Shaping a nanobody against a halobacterial DUF7124 protein

A tryptophan on a helix, with a phenylalanine nearby and acidic loops alongside, marks the site where a nanobody is modelled against a DUF7124 domain-containing protein from Halobacteria.

The target sequence, which may be one domain of the protein: MSITGGSDGGEMTLAFSLAAIERLADPKAALEDARQWSRHVGVVDHDRSGVERVVEAHDLPQDYDLGDLDIWLALEGIRDDADTPRYVYVATTEDDRRPADFLDWEFQLVGDAAERAGWPLAEDDEE

The starting nanobody: EVQLVESGGGVVQPGGSLRLSCAASGFTFSLSTMYWYRQAAGIERELIASISSGGSTRYVDSVKGRFTISRDNSENTMYLQMNSLRAEDTGLYYCAAFDPEVRNFRTGMFAYWGQGTLVTVSS

Computed backbone of the complex, before any changes:
């Protein structure tokens, strides 16, 4: 299924890891674009202070106030409450797939999601 | 007051079995999803199994087929039967609960945690 919503319409719940945000050239523009077809958009990570700093620094859309939850219970809690037909977790490594698979979230690597959505990636120095 | 109390941990040889219990009070157990986590030394704790209020179970691949989560709503107790234990199963095992009636993701969400019970699988 495409992250862009395609024939499923704009009723998606979308979560990005902090590392995924760092891979986007313009994360604010990307998340604002995603909000046009996702009902809920935001950043989830175990590093709460890191999430707060990034959201404030880039003025990111952020629908999730996760309290003290780790990534596992954060994804569970969002899914339990959000009531949308799709749940997509965007992150940077295949190991990040484990929480998504366990909690029945669709998983996408940020490179794949960005390509499908037309979001530019941040320029790497060599990689 | 919410309380989650694990018991049943101990020292066991590889290939052995243990049964963990999580006794719960202070919330509506029968309506809550319950979770088992484990934490090995030097790493973040990870979710390994869950059981919904209706009894549906989920497992991470590393324990699937070896561990069985169950619940007894009349006793407000969740269990983890661990068979074919391996050295990598060594760690502190926690139960957790998420009460969906307390908060939503827009205003803050919190989990209840037990204190943990230690499982040591030594060769």
């Amino acid at each position: 299924m495409s992250i862009t919503g395609g024939s499923d319409g704009g009723e998606m719940t979308l979560a990005f890891s902090l590392a995924a945000i760092e891979r986007l050239a313009d994360p604010k523009a990307a998340l604002e674009d995603a909000r046009q077809w996702s009902r809920h958009v935001g950043v989830v990570d175990h590093d709460r202070s890191g999430v707060e700093r990034v959201v404030e620094a880039h003025d990111l859309p952020q629908d999730y106030d996760l309290g003290d939850l780790d990534i596992w219970l954060a994804l569970e809690g969002i899914r339990d409450d959000a009531d949308t037909p799709r749940y997509v977790y965007v992150a940077t490594t295949e190991d990040d797939r484990r929480p998504a698979d366990f909690l029945d979230w669709e998983f996408q690597l940020v490179g794949d999601a960005a390509e499908r959505a037309g979001w530019p990636l941040a320029e790497d120095d060599e990689e | 007051e919410v309380q989650l109390v694990e018991s049943g941990g101990g020292v066991v040889q590889p290939g052995g079995s243990l049964r963990l219990s999580c006794a719960a009070s202070g919330f509506t157990f029968s309506l809550s999803t319950m979770y088992w986590y484990r934490q090995a030394a030097g790493i973040e704790r990870e979710l390994i199994a869950s059981i919904s209020s209706g009894g549906s179970t989920r497992y991470v691949d590393s324990v699937k087929g070896r561990f069985t989560i169950s619940r007894d709503n009349s006793e407000n107790t969740m269990y983890l039967q661990m068979n074919s234990l391996r050295a990598e199963d060594t760690g502190l095992y926690y139960c957790a609960a998420f009460d969906p009636e307390v908060r939503n993701f827009r205003t803050g969400m919190f989990a209840y945690w037990g204190q943990g019970t230690l499982v040591t699988v030594s060769s």

All structures and binding effects here are computed, not measured, and may be mistaken. Numbering runs sequentially along each chain and follows no antibody scheme. Every substitution is made in the binder, and each variant is compared with its parent, the best design so far.

Is F to L at position 98, where a CDR3 ring rests against the target's L69 and G77, favourable or unfavourable for binding? Favourable, by prediction, and the variant becomes the parent. The leucine keeps the contact with L69 and gives up G77, while the binder's R103 reaches the target's D80. Some hydrogen bonds disappear elsewhere, so the contacts do not readily explain the gain. A smaller side chain may let the loop settle more comfortably.

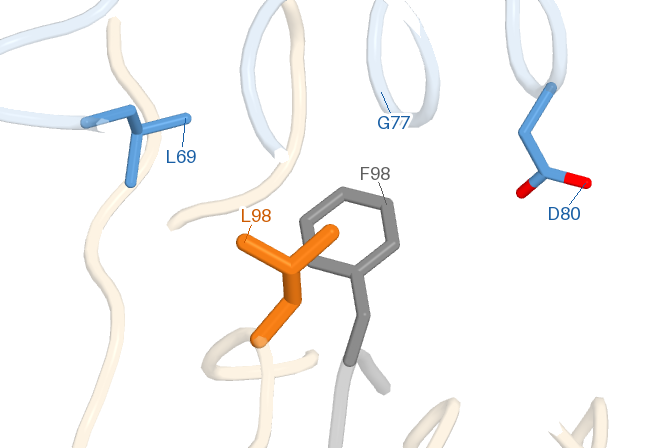
F to L at position 98, with the old side chain in gray, the new one in orange and the target's L69, G77 and D80 in blue. Only one of the repeated predictions is pictured each time, with dashes for its possible hydrogen bonds; the description keeps to bonds found in a majority of the models.

The binder's M109 lies against the target's L66, L69 and G77 and forms a backbone hydrogen bond with D65, while its A111 only grazes the target's L69 and L73. Do M to S at position 109 and A to M at position 111 make the association less stable? Yes, it is predicted to be far less stable, and the parent stays. The variant cannot be placed reliably on the target, so there are no new contacts to read. Lost hydrophobic surface at 109 or crowding at 111 could be responsible.

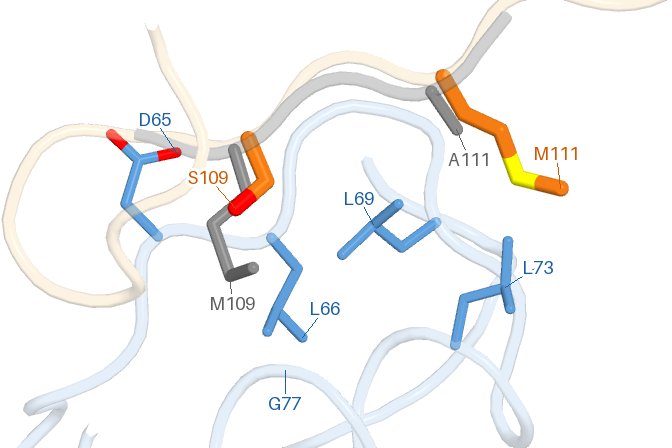
M to S at position 109 and A to M at position 111, with the target's D65, L66, L69, L73 and G77.

In CDR2, the binder's R58 forms a salt bridge with the target's E76 and touches F102, but sits near the like charge of R79. In CDR3, its N104 hardly meets the target's D65 and D81. What do R to Y at position 58 and N to G at position 104 do to complex formation? It is predicted to be favoured, and both substitutions are carried forward. The tyrosine lies against the target's W72, R98 and F102, and the glycine backbone hydrogen-bonds to D81. The binder's Y35 also gains contact with the target's W72 and a hydrogen bond to E76. A ring plausibly suits this aromatic patch, and glycine may ease a turn, though their contributions cannot be separated here.

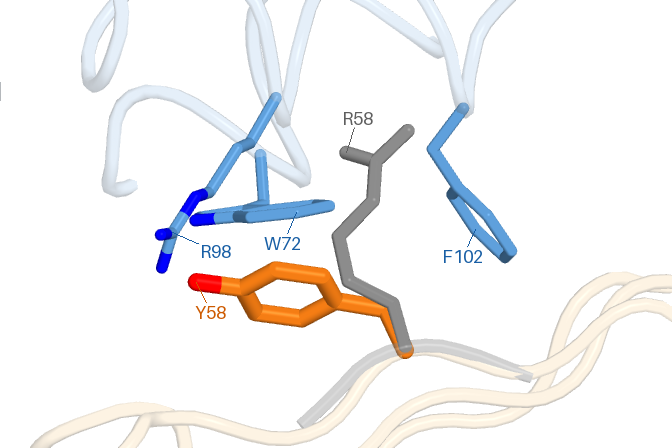
R to Y at position 58 beside the target's W72, R98 and F102, with the old binder laid onto the new pose.

The binder's F105, in CDR3, nestles among the target's H40, D63, Y64, I78, D81 and A82. Is F to I at position 105 favourable or unfavourable? Neither; it looks neutral in the prediction, and the parent is retained. Isoleucine still touches H40, Y64 and I78, keeps a backbone hydrogen bond with the target's D65 and adds one to D81. This pocket apparently does not require an aromatic ring.

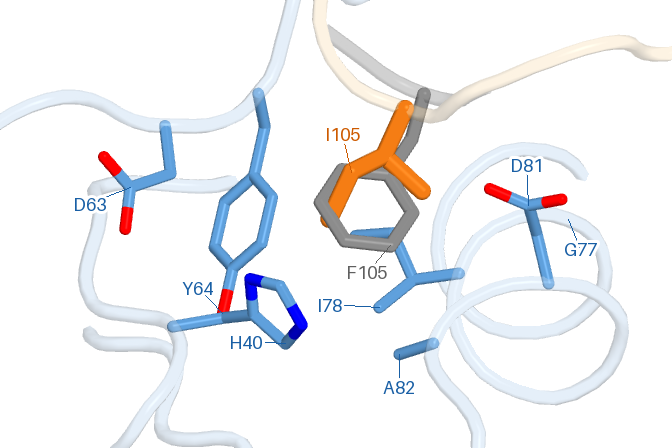
F to I at position 105 among the target's H40, D63, Y64, I78, D81 and A82.

Suppose the parent acquires S to D at position 50, where CDR2 touches the target's F102, and F to L at position 105, in the pocket by the target's Y64 and I78. Which way would predicted binding move? Sharply downward, and neither substitution is kept. No dependable bound arrangement emerges. Since isoleucine is tolerated at 105, suspicion falls on the aspartate, a negative charge beside a nonpolar ring on an acidic target, although leucine's different shape could also matter.

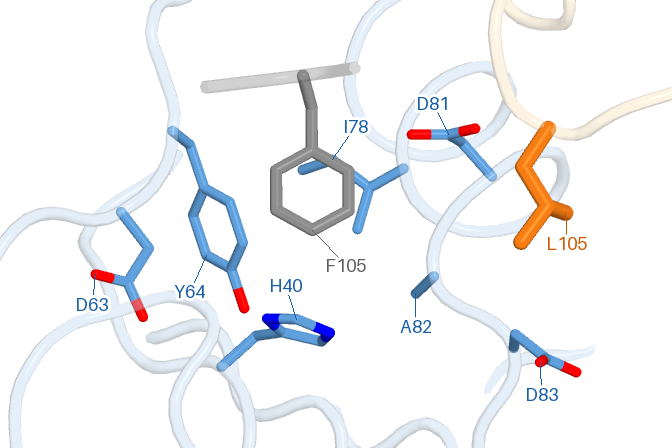
F to L at position 105, with the variant laid onto the earlier design's pose near the target's H40, Y64, I78 and D81.

The binder's S52, in CDR2, just brushes the target's F102. Does S to K at position 52 weaken or strengthen the association? It strengthens the modelled association, and this variant becomes the parent. The lysine lies along F102, hydrogen-bonds to its backbone and forms a salt bridge with the target's D104. The likely advantage is that its hydrocarbon stem covers the ring while its charged tip reaches polar partners beyond serine's range.

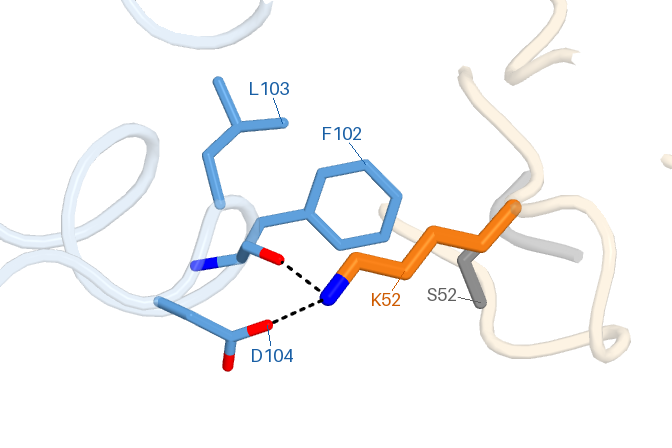
S to K at position 52, with the target's F102, L103 and D104.

That lysine now holds the target's F102 and D104, and the backbone of the binder's G108, in CDR3, bonds to the target's D65. Do K to H at position 52 and G to E at position 108 make the association less stable? Yes, computed stability falls a long way, so the parent stands. Histidine still touches F102 but loses the hydrogen bond and salt bridge, and glutamate brings a negative charge up to D65. Hydrogen bonds from the binder's F105 and R106 to the target's D65 and H40, respectively, also vanish. Either substitution could account for the damage.

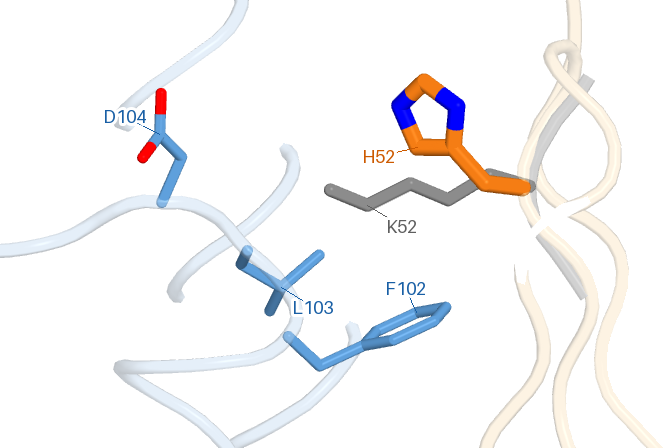
K to H at position 52, with the target's F102, L103 and D104.

The binder's F105 fills the pocket around the target's Y64 and I78, and its A111 now touches the target's L73. How do F to M at position 105 and A to I at position 111 affect complex formation? It is predicted to be disfavoured, and the pair is dropped. Methionine keeps the pocket contacts, and isoleucine reaches the target's L69 as well as L73. However, the binder's G108 loses its bond to the target's D65, and its M109 and Y35 part from the target's L66 and W72, respectively. Extra bulk at 111 may displace its neighbours, or a flexible methionine may be costlier to hold in place.

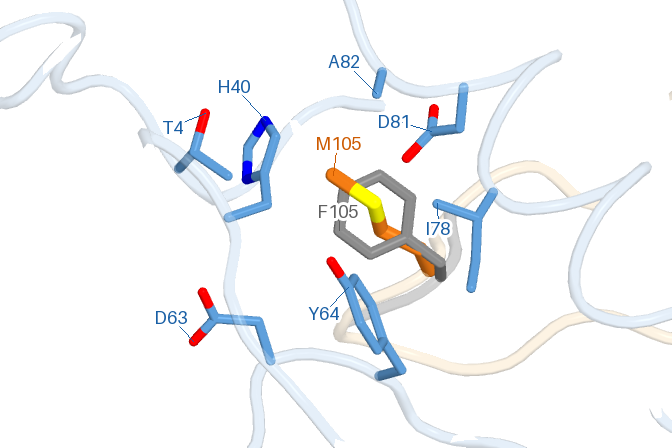
F to M at position 105 among the target's H40, Y64, I78, D81 and A82.

Is Y to K at position 58, where the ring spans the target's W72, R98 and F102, favourable or unfavourable for binding? Strongly unfavourable, according to the prediction, and the tyrosine stays. Lysine touches F102 and forms a salt bridge with the target's D104, but leaves W72 and R98. The binder's K52 also loses its hold on F102. A new charge pair seems a poor exchange for the ring, particularly when another lysine already serves D104.

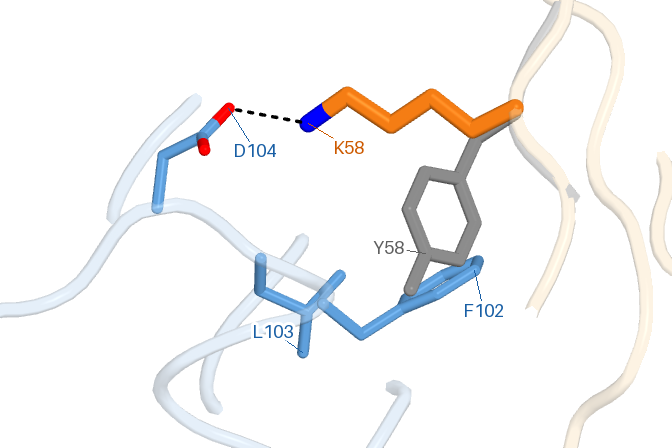
Y to K at position 58 near the target's F102, L103 and D104, with the old binder laid onto the new pose.

In CDR3, the binder's R103 now only skims the target's D80 and D81, while its M109 contacts the target's L66, L69, A74, G77 and I78. Does a variant with R to K at position 103 and M to L at position 109 weaken or strengthen the association? It is expected to strengthen it, and both pass into the parent. Lysine settles against D81. Leucine keeps the backbone bond to the target's D65 but otherwise touches only G77, while the binder's L98 gains the target's L73. The contacts leave the gain largely unexplained, though a better placed positive charge or a less flexible side chain at 109 might help.

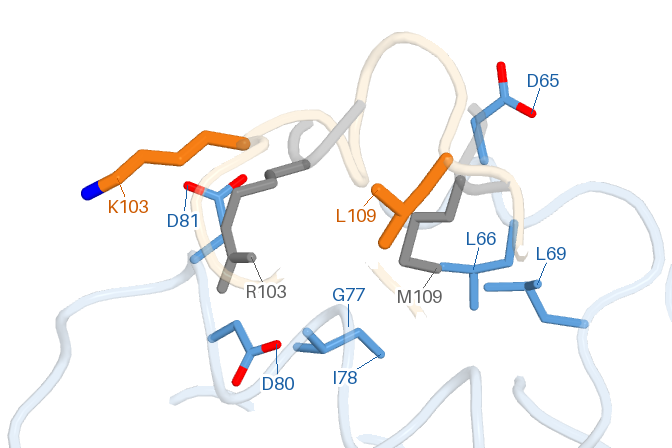
M to L at position 109 and R to K at position 103, with the target's D65, L66, G77, I78, D80 and D81.

The binder's Y58 still spans the target's W72, R98 and F102, and its F105 sits among the target's H40, Y64, I78, D81 and A82. Where would binding move with Y to K at position 58 and F to I at position 105? Far downward, the prediction says, and the parent is unchanged. The new lysine engages F102 and the target's D104, while the binder's K52 loses its own salt bridge there. Isoleucine keeps the pocket contacts, but its backbone bonds to D81 instead of the target's D65. The lysine is the likelier cause, since each substitution has appeared alone and only that one is predicted to do harm.

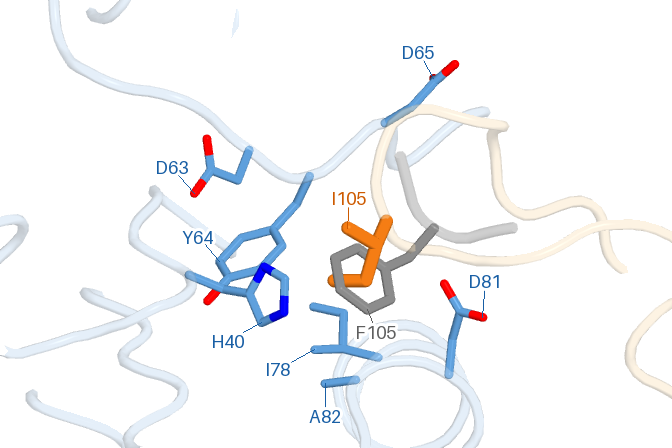
F to I at position 105, with the target's H40, Y64, D65, I78, D81 and A82.

Does Y to S at position 58, the residue touching the target's W72, R98 and F102, make the association less stable? Yes, the modelled association becomes much less stable, and the variant is set aside. Serine reaches only F102. As with the lone lysine substitution, the binder's Y35 leaves W72 and its K52 leaves F102. Since a small neutral residue fares poorly too, the missing ring is probably the common problem.

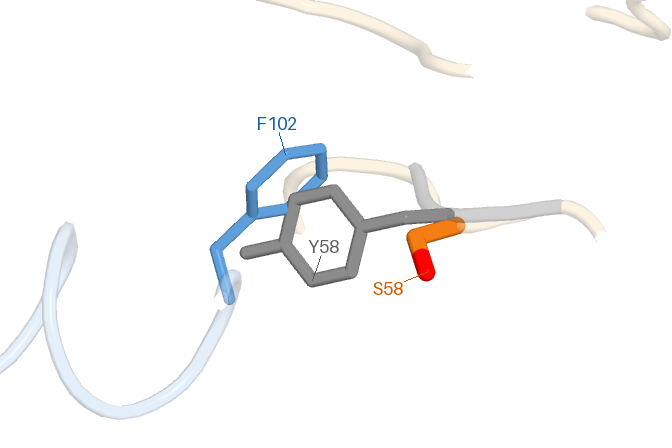
Y to S at position 58 beside the target's F102, with the old binder laid onto the new pose.

What happens to complex formation with S to D at position 56, a CDR2 residue that scarcely reaches the target's F102? It is predicted to be essentially unaffected, and the parent keeps its serine. Aspartate remains just as peripheral, though the binder's Y35 loses contact with the target's W72. The added charge presumably stays in water, where it costs little.

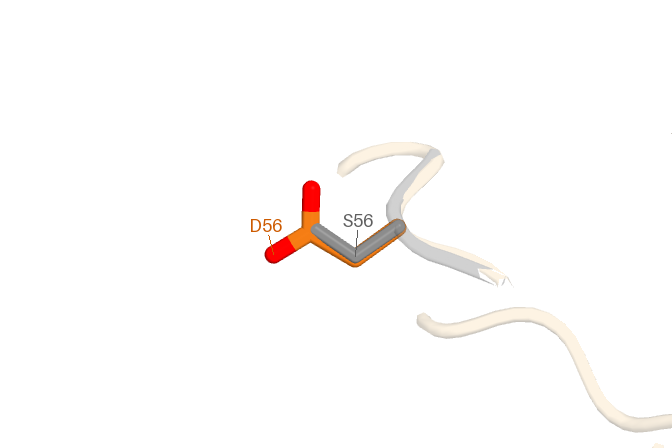
S to D at position 56, with no target residue close enough to be drawn.

The binder's L109 touches the target's G77 and bonds through its backbone to D65. Does L to Y at position 109 weaken or strengthen the association? It is predicted to do neither, so leucine remains. Tyrosine keeps those contacts, adds the target's L66 and I78 and hydrogen-bonds to D81. Meanwhile the binder's L98 loses the target's L69 and E76, so gains and losses may cancel.

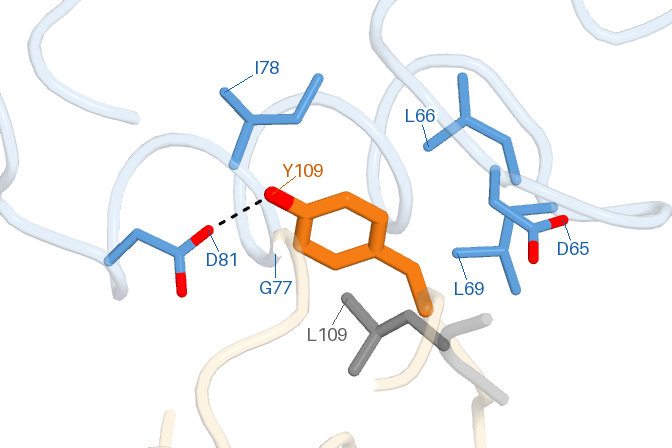
L to Y at position 109, with the target's D65, L66, G77, I78 and D81.

The binder's L98 rests against the target's L69, L73 and E76, and its G108 is now only just within reach of the target's D65. If the parent takes L to V at position 98 and G to I at position 108, which way would predicted binding move? Downward, most likely, and neither is adopted. Valine retains only L73, and isoleucine presses against D65. The binder's F105 and R106 lose their hydrogen bonds to the target's D65 and H40, just as in the variant with glutamate at 108. A side chain there may distort the loop, although valine's shorter reach could also contribute.

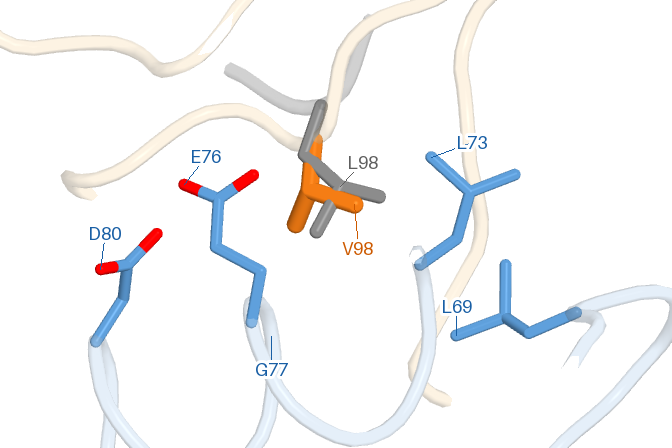
L to V at position 98, with the target's L69, L73, E76, G77 and D80.

Which design comes out best? It is the one carrying K52, Y58, L98, K103, G104 and L109, which has a confidently modelled interface and is predicted to bind far better than the starting nanobody.

Its sequence: EVQLVESGGGVVQPGGSLRLSCAASGFTFSLSTMYWYRQAAGIERELIASIKSGGSTYYVDSVKGRFTISRDNSENTMYLQMNSLRAEDTGLYYCAALDPEVKGFRTGLFAYWGQGTLVTVSS

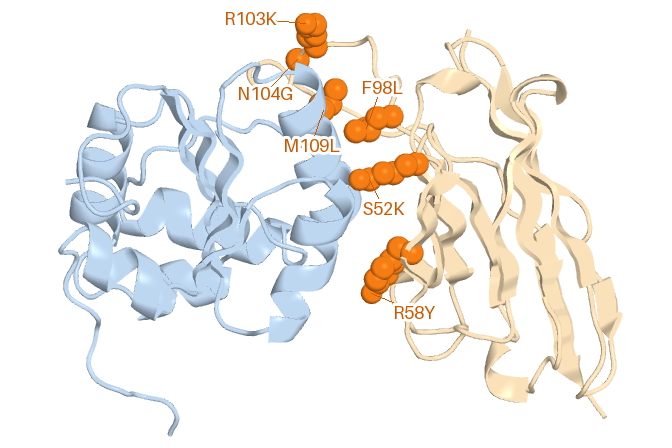
The whole final complex, with the target in pale blue, the binder in pale orange and the side chains that differ from the start as orange spheres.

What does this target want from a binder? Around the target's W72 and F102, the predictions favour an aromatic ring at binder position 58 and a lysine at 52 that reaches the target's D104. Against the target's L69 and L73, they prefer leucine to phenylalanine at 98. Along CDR3, they favour backbone hydrogen bonds to the target's D65 and D81, with the binder's R106 engaging the target's H40 and D63. A sizeable, largely hydrophobic side chain suits both 105 (phenylalanine or isoleucine) and 109 (leucine or tyrosine). The binder's K103, G104 and L109 all belong to improved variants, but none earns the credit alone.

The clearest thing to avoid is trading the ring at 58 for lysine or serine. With less certainty, because these substitutions come in pairs, the predictions also argue against an acid at 50, histidine at 52, a side chain at 108, a small polar residue at 109 and extra bulk at 111.